# Nanobody recognition of a Paracoccus DUF2849 domain-containing protein

The nanobody covered one face of a helix in a DUF2849 domain-containing protein from Paracoccus, along with a nearby loop. Aliphatic side chains dominated this surface, interspersed with glutamate and arginine.

Target sequence: MQNVFLPTPSRPGVVQAEDIVNGRRVWMTDDGWSSNPAMAVLHEDEAIAELALLRAMGQPDRIAAAQLVEARRGTNGPEPLTGRDMTPA

Starting nanobody: QVQLVESGGGLVQPGGSLRLSCAASGIDTRLAIMGWYRQAPGKQRELVARSFILGALSYADSVKGRFTISRDNDKSTVYLQMNSLKPEDTAVYYCNIMRPSPGSPGVEESWGQGTQVTVSS

Here is the predicted structure of the unmutated complex.
Amino acid sequence: MQNVFLPTPSRPGVVQAEDIVNGRRVWMTDDGWSSNPAMAVLHEDEAIAELALLRAMGQPDRIAAAQLVEARRGTNGPEPLTGRDMTPA
Amino acid sequence: QVQLVESGGGLVQPGGSLRLSCAASGIDTRLAIMGWYRQAPGKQRELVARSFILGALSYADSVKGRFTISRDNDKSTVYLQMNSLKPEDTAVYYCNIMRPSPGSPGVEESWGQGTQVTVSS
């Protein structure tokens, strides 16, 4: 069983992916992708978020590894809550 | 064009059961979120249950443990099994489908005409 995080008002989230050209982490915005997670769409509706993820998965020539991750609303925009190490491997 | 046809509503006594069906045409239901909403007279339409594309299910608190949503993508049909019905479940029940807009950002929704469920002692 594949568990997909689906955002709600109490546990919002953003769509995260990897740019296929440079490998950098990117975040889905209203009209594309940004390396700044503060520009991401913060999802609070499970249905809208799942459809956004599916839209991201339909862009294999732009990004890879699309997933929904929990985020909170920070002072300057969404802040993803993943504990992922941002240091290059 | 998407068409949604609900069936299975009716009059039932408290404690009874009904099974609603919604047959979809003009859409690949494998790529759609399918759900049931209901609206009682004088109330706002409320979500009852959803079947998500990647397998998750969700239910309103008031129906958990009594209602079960399921889908058959080969028949393009979503079902709502309603057990232990109560008078407060009386409403028009609507089938809903949500999908990505083709060729542009956004979401498309489609709704059925509704099927009446009346639970009366």
């Amino acid at each position: 069983m594949q568990n997909v995080f689906l955002p709600t008002p109490s546990r919002p989230g953003v769509v995260q992916a990897e740019d296929i050209v440079n490998g950098r982490r990117v975040w889905m915005t209203d009209d594309g992708w940004s390396s700044n997670p503060a520009m991401a769409v913060l999802h609070e509706d499970e249905a809208i978020a799942e459809l956004a993820l599916l839209r991201a998965m339909g862009q294999p020539d732009r990004i890879a590894a699309a997933q929904l991750v929990e985020a909170r609303r920070g002072t300057n925009g969404p802040e993803p809550l993943t504990g992922r190490d941002m240091t290059p491997a | 064009q998407v068409q949604l046809v609900e069936s299975g509503g009716g009059l039932v006594q408290p404690g009874g059961s009904l099974r609603l069906s919604c047959a979809a045409s003009g859409i690949d239901t494998r790529l759609a979120i399918m759900g049931w909403y209901r609206q009682a007279p004088g109330k706002q339409r409320e979500l009852v249950a959803r079947s998500f594309i990647l397998g998750a299910l969700s239910y309103a608190d008031s129906v958990k443990g009594r209602f079960t949503i399921s889908r058959d993508n080969d028949k393009s049909t979503v079902y709502l099994q309603m057990n232990s019905l109560k008078p407060e479940d009386t409403a028009v029940y609507y089938c809903n489908i949500m999908r990505p807009s083709p060729g542009s950002p956004g979401v498309e929704e489609s709704w059925g005409q509704g099927t009446q469920v009346t639970v009366s002692s």

Every structure and binding effect described here was computed rather than measured. Numbering is sequential along each chain, not by an antibody scheme. Each variant was made from the best nanobody so far, called the parent sequence, and every mutated residue belonged to the binder.

## Lysine in place of Phe52, histidine in place of Ile53

In CDR2, Phe52 lay against target Leu6, Glu46, Ala47 and Glu50, while Ile53 touched target Leu54 and made a backbone hydrogen bond to Glu50. Introducing both mutations gave much looser predicted binding. No reliable pose emerged, perhaps because polar side chains covered this patch poorly.

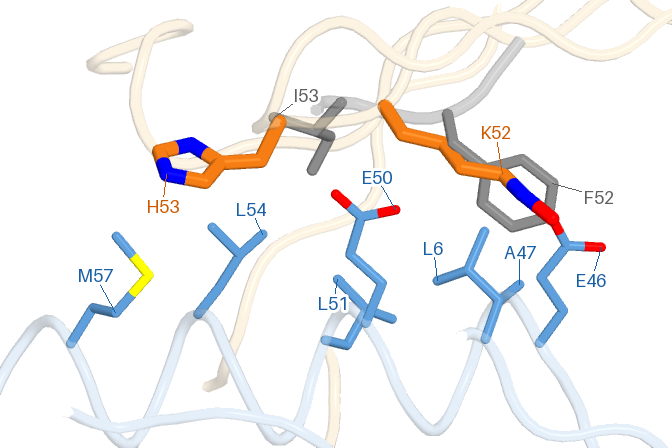
Lysine and histidine (orange) in place of Phe52 and Ile53 (gray), with target Leu6, Glu46, Glu50 and Leu54 (blue). The close-ups each come from a single predicted structure, whose polar contacts are dashed; the description keeps to bonds found in a majority of the models.

## Isoleucine in place of Pro105

Pro105, in CDR3, grazed target Arg55. The isoleucine variant's predicted affinity was about maintained, and the parent sequence stayed. Ile105 reached target Asp30, binder Leu31 met target Leu54, and binder Ser104 made a backbone hydrogen bond to target Arg55, all without evident benefit.

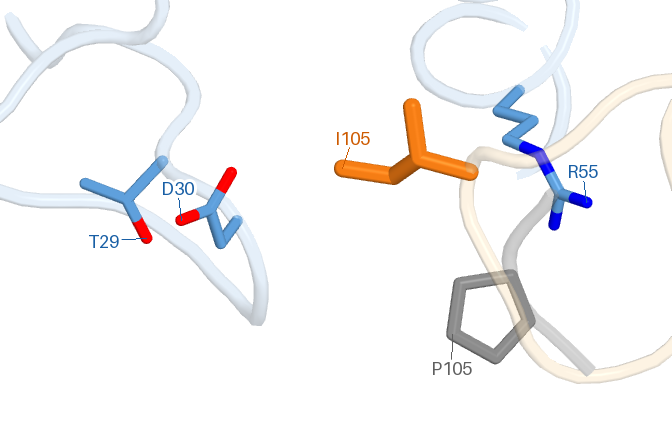
Isoleucine in place of Pro105, with target Thr29, Asp30 and Arg55.

## Isoleucine in place of Phe52, histidine in place of Ile53

Phe52 bridged the target's loop and helix, with Ile53 beside it. Modeling suggested that these mutations greatly loosened binding, leaving the pose uncertain. Nonpolar character at position 52 was apparently insufficient, at least alongside His53.

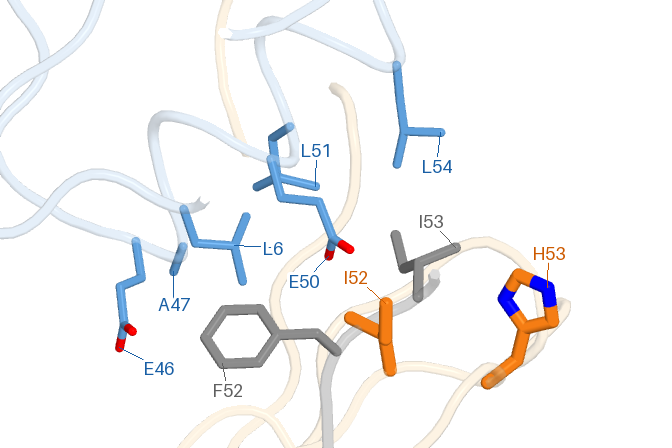
Isoleucine and histidine in place of Phe52 and Ile53, overlaid on the parent's pose, with target Leu6, Glu50 and Leu54.

## Proline in place of Phe52, tyrosine in place of Gly106

Phe52 covered target Ala47 and its neighbors, and Gly106 in CDR3 made a backbone hydrogen bond to target Arg55. With both mutations present, the predicted hold loosened sharply. No dependable pose remained; either mutation could have distorted its loop by restricting the backbone.

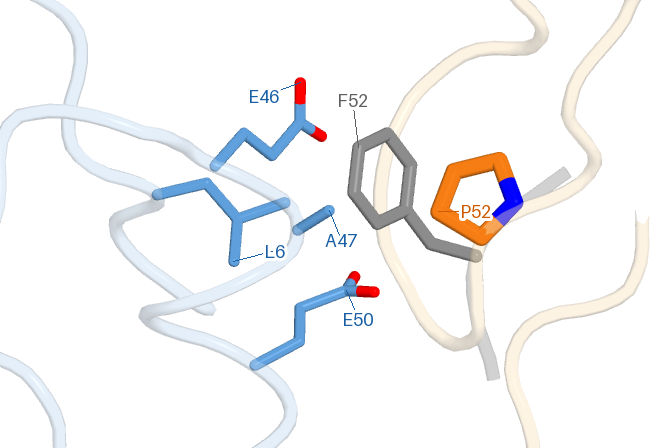
Proline in place of Phe52, with target Leu6, Glu46, Ala47 and Glu50.

## Methionine in place of Ile33, phenylalanine in place of Ala56

Ile33 in CDR1 rested on target Ala47 and Leu51, and Ala56 in CDR2 brushed target Leu6. Introducing the pair gave looser predicted binding. The binder could not be placed reliably, possibly because the longer side chains crowded the interface.

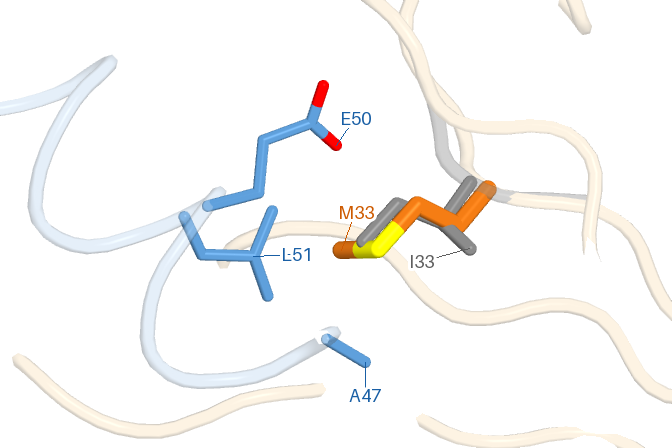
Methionine in place of Ile33, with target Ala47, Glu50 and Leu51.

## Threonine in place of Ser58, tyrosine in place of Pro100

Ser58 in CDR2 skimmed target Glu46, and Pro100 in CDR3 sat on target Leu51. This variant's predicted affinity increased, and it became the parent sequence. Tyr100 spanned target Leu51 and Arg55, Thr58 remained marginal, and binder Gly106 lost its hydrogen bond. Broader packing may have helped, though neither mutation was tested alone.

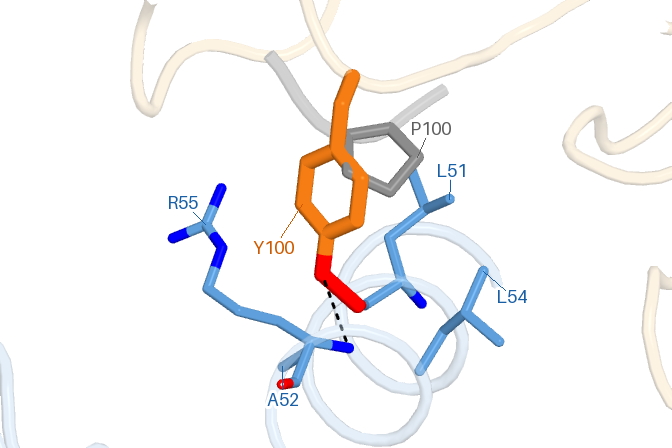
Tyrosine in place of Pro100, with target Leu51, Leu54 and Arg55.

## Methionine in place of Ile33, lysine in place of Tyr100

Ile33 and Tyr100 both contacted target Leu51. Modeling suggested that replacing them greatly loosened binding. No trustworthy pose resulted. Target Arg55 might have repelled lysine, but Met33 had also appeared in an earlier unfavorable variant.

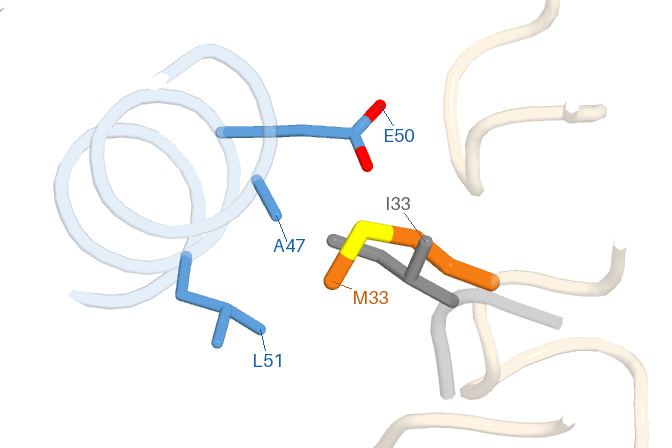
Methionine in place of Ile33, with target Ala47, Glu50 and Leu51.

## Aspartate in place of Ile53 and Tyr100

Ile53 engaged target Glu50 and Leu54, while Tyr100 covered target Leu51 and Arg55. With both aspartates present, the predicted hold weakened greatly. The pose was unresolved; carboxylates were plausibly costly to bury beside leucines and a glutamate.

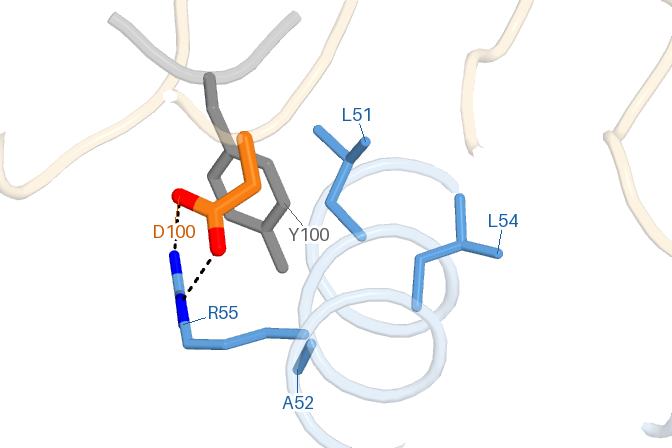
Aspartate in place of Tyr100, with target Leu51, Leu54 and Arg55.

## Phenylalanine in place of Leu54

The binder's Leu54, in CDR2, touched target Val4, Glu50 and Leu53, with a backbone hydrogen bond to Glu50. Introducing phenylalanine gave tighter predicted binding, and the mutation was carried forward. Phe54 kept those interactions and also reached target Leu54 and Met57, while binder Leu31 replaced Ile53 against target Leu54. The larger ring probably covered more of the helix's nonpolar surface.

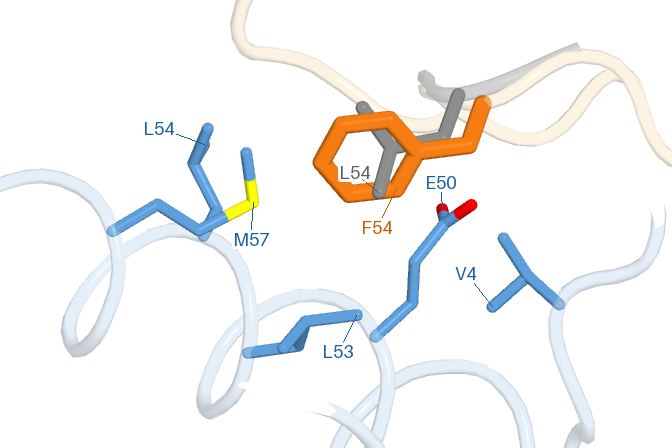
Phenylalanine in place of binder Leu54, with target Val4, Glu50, Leu53 and Met57.

## Isoleucine in place of Arg99

Arg99, in CDR3, made only glancing contact with target Leu51. The isoleucine variant's predicted affinity was essentially unchanged, and it was not kept. Ile99 was equally peripheral, suggesting that charge here mattered little.

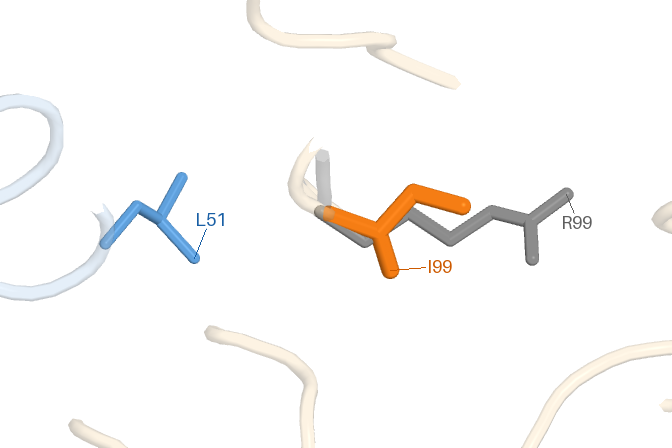
Isoleucine in place of Arg99, with target Leu51.

## Phenylalanine in place of Arg99, leucine in place of Tyr100

In this parent, Arg99 grazed target Leu51 and Tyr100 leaned on target Arg55. The modeled complex suggested that the pair tightened binding, and both entered the parent sequence. Leu100 contacted target Leu51, Leu54 and Arg55, Phe99 stayed peripheral, and binder Phe54 left target Leu54. Leucine may have fitted the helix better, although its contribution was not isolated.

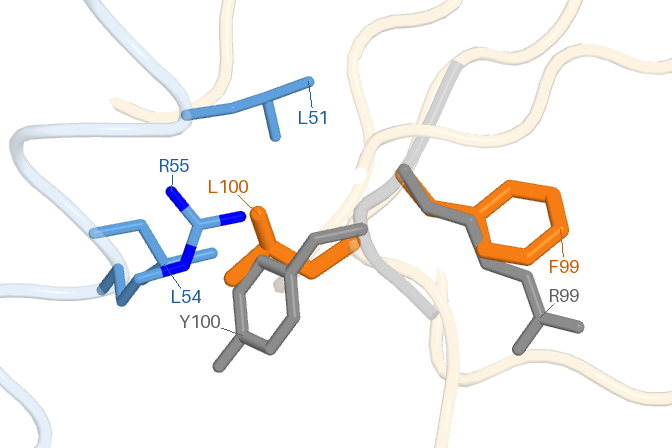
Phenylalanine and leucine in place of Arg99 and Tyr100, with target Leu51, Leu54 and Arg55.

## Serine in place of Phe52, valine in place of Leu100

Phe52 covered the patch around target Ala47, and Leu100 that around target Leu51 and Arg55. With both mutations present, the predicted hold loosened drastically. No reliable pose was found, perhaps because the shorter side chains left both patches underfilled.

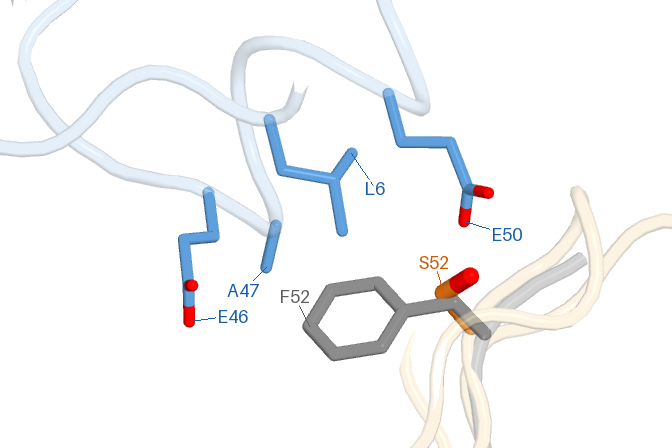
Serine in place of Phe52, overlaid on the parent's pose, with target Leu6, Glu46, Ala47 and Glu50.

## Tyrosine in place of Ile33, isoleucine in place of Met98

Ile33 and Met98, the latter in CDR3, shared target Ala47, and Ile33 also met target Leu51. Introducing these mutations gave far looser predicted binding. Tyr33 kept only Ala47, while binder Ile98 and Ile53 met Leu51. Binder Arg50 gained a salt bridge to target Glu46, which apparently could not offset the rearranged packing.

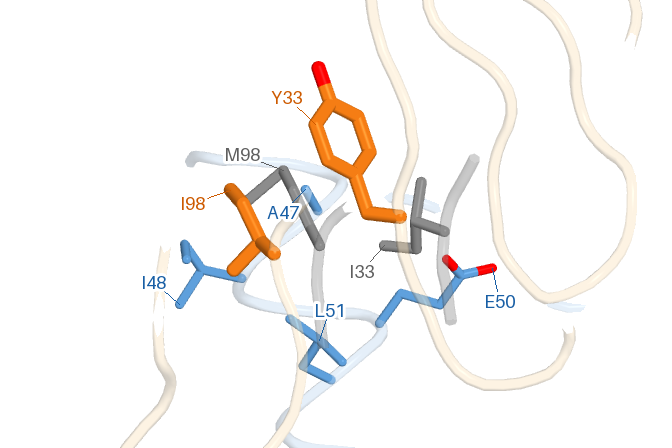
Tyrosine and isoleucine in place of Ile33 and Met98, with target Ala47, Ile48 and Leu51.

## Threonine in place of Leu57, proline in place of Leu100

Leu57 in CDR2 had no lasting target contact, whereas Leu100 touched target Leu51, Leu54 and Arg55. The variant's predicted affinity decreased. Thr57 stayed unengaged, and Pro100 retained the leucines but lost Arg55, a possible cause of the decline.

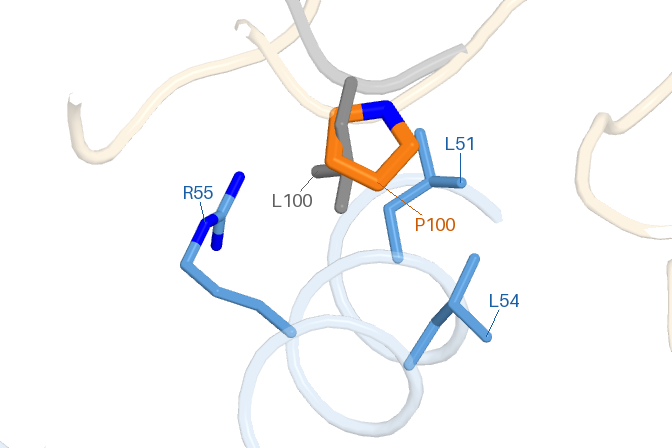
Proline in place of Leu100, with target Leu51, Leu54 and Arg55.

## Aspartate in place of Ile33, isoleucine in place of Phe54

Ile33 covered target Ala47 and Leu51; Phe54 covered target Val4, Glu50, Leu53 and Met57. The modeled complex suggested that these mutations greatly loosened binding. Asp33 lost Leu51 and lay near target Glu50, while Ile54 exchanged Leu53 and Met57 for target Leu6. Like-charge repulsion and reduced helix coverage could both have contributed.

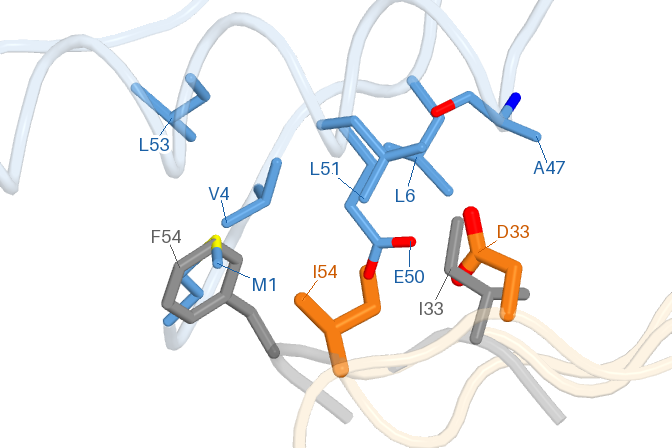
Aspartate and isoleucine in place of Ile33 and Phe54, with target Val4, Leu6, Ala47 and Glu50.

## Asparagine in place of Ile53, serine in place of Leu100

Ile53 now lay against target Glu50, and Leu100 against target Leu51, Leu54 and Arg55. With both mutations present, the predicted hold slackened greatly. Asn53 kept the backbone bond to Glu50 and touched target Leu54; Ser100 hydrogen-bonded to Arg55 but lost the leucines. The polar replacements probably could not compensate for lost hydrophobic burial.

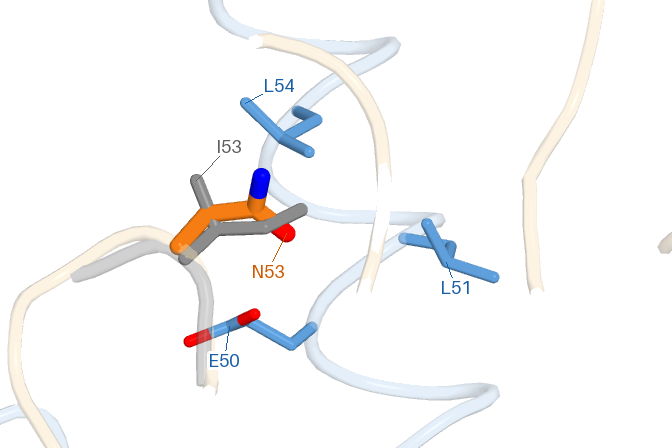
Asparagine in place of Ile53, with target Glu50, Leu51 and Leu54.

## Leucine in place of Phe54, asparagine in place of Leu100

Phe54 stretched from target Val4 to Met57, and Leu100 from target Leu51 to Arg55. Introducing the pair gave roughly steady predicted binding, and the parent sequence stayed. Binder Leu54 retained only Val4 and the backbone bond to target Glu50. Asn100 packed against Leu51 and Arg55, hydrogen-bonding to Arg55 and the Leu51 backbone, which may have offset the smaller footprint at position 54.

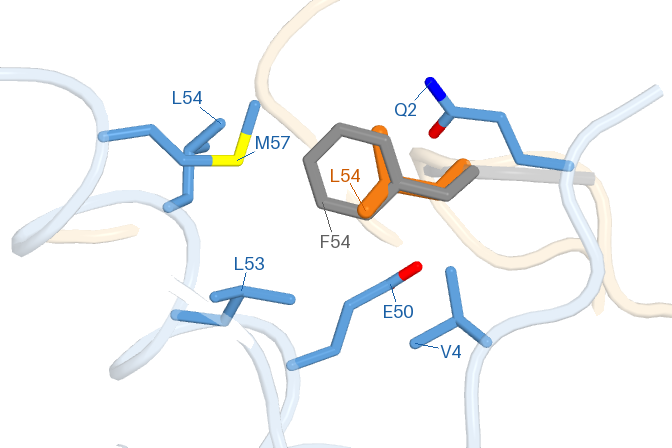
Leucine in place of Phe54, with target Val4, Glu50, Leu53 and Met57.

## Tyrosine in place of Gly103

Gly103, in CDR3, made no persistent target contact. The tyrosine variant's predicted affinity was about maintained, and it was not adopted. Tyr103 also found no partner, presumably lying too far away.

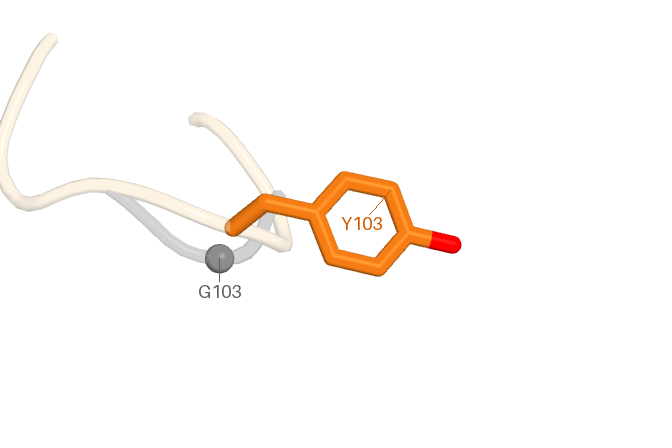
Tyrosine in place of Gly103, with no target residue near enough to draw.

## What the target wanted from a binder

The best design carried Phe54, Thr58, Phe99 and Leu100. Its interface was confidently modeled, and its predicted binding far exceeded that of the starting nanobody.

Final sequence: QVQLVESGGGLVQPGGSLRLSCAASGIDTRLAIMGWYRQAPGKQRELVARSFIFGALTYADSVKGRFTISRDNDKSTVYLQMNSLKPEDTAVYYCNIMFLSPGSPGVEESWGQGTQVTVSS

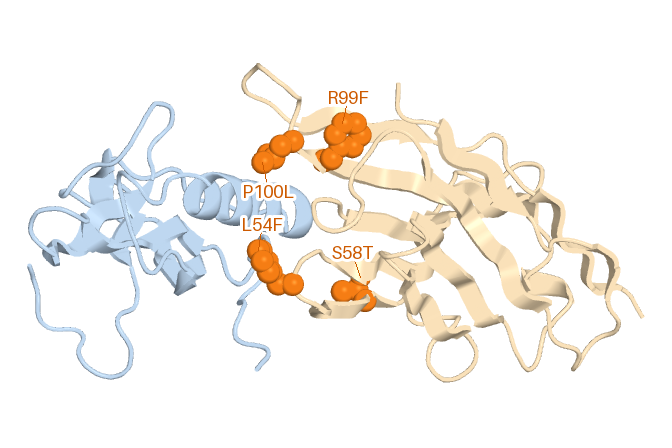
The final complex, with the target pale blue, the binder pale orange and the mutated side chains as orange spheres.

The predictions favored hydrophobic coverage of the helix, secured by backbone hydrogen bonds from binder Ile53 and Phe54 to target Glu50 and from binder Gly106 to target Arg55. Aromatic rings at binder positions 52 and 54 bridged loop and helix, with Phe54 the only gain isolated by a single mutation. Nonpolar Leu31, Ile33, Met98 and Val107 completed the binder's face. Position 100 appeared to favor a side chain reaching both target Leu51 and Arg55, as leucine did and as asparagine did with added hydrogen bonds.

The predictions disfavored variants that replaced Phe52, Ile33 or Ile53, or put charged or short residues at position 100, although all this evidence came from paired mutations. Single mutations at peripheral positions 99, 103 and 105 offered no clear predicted gain.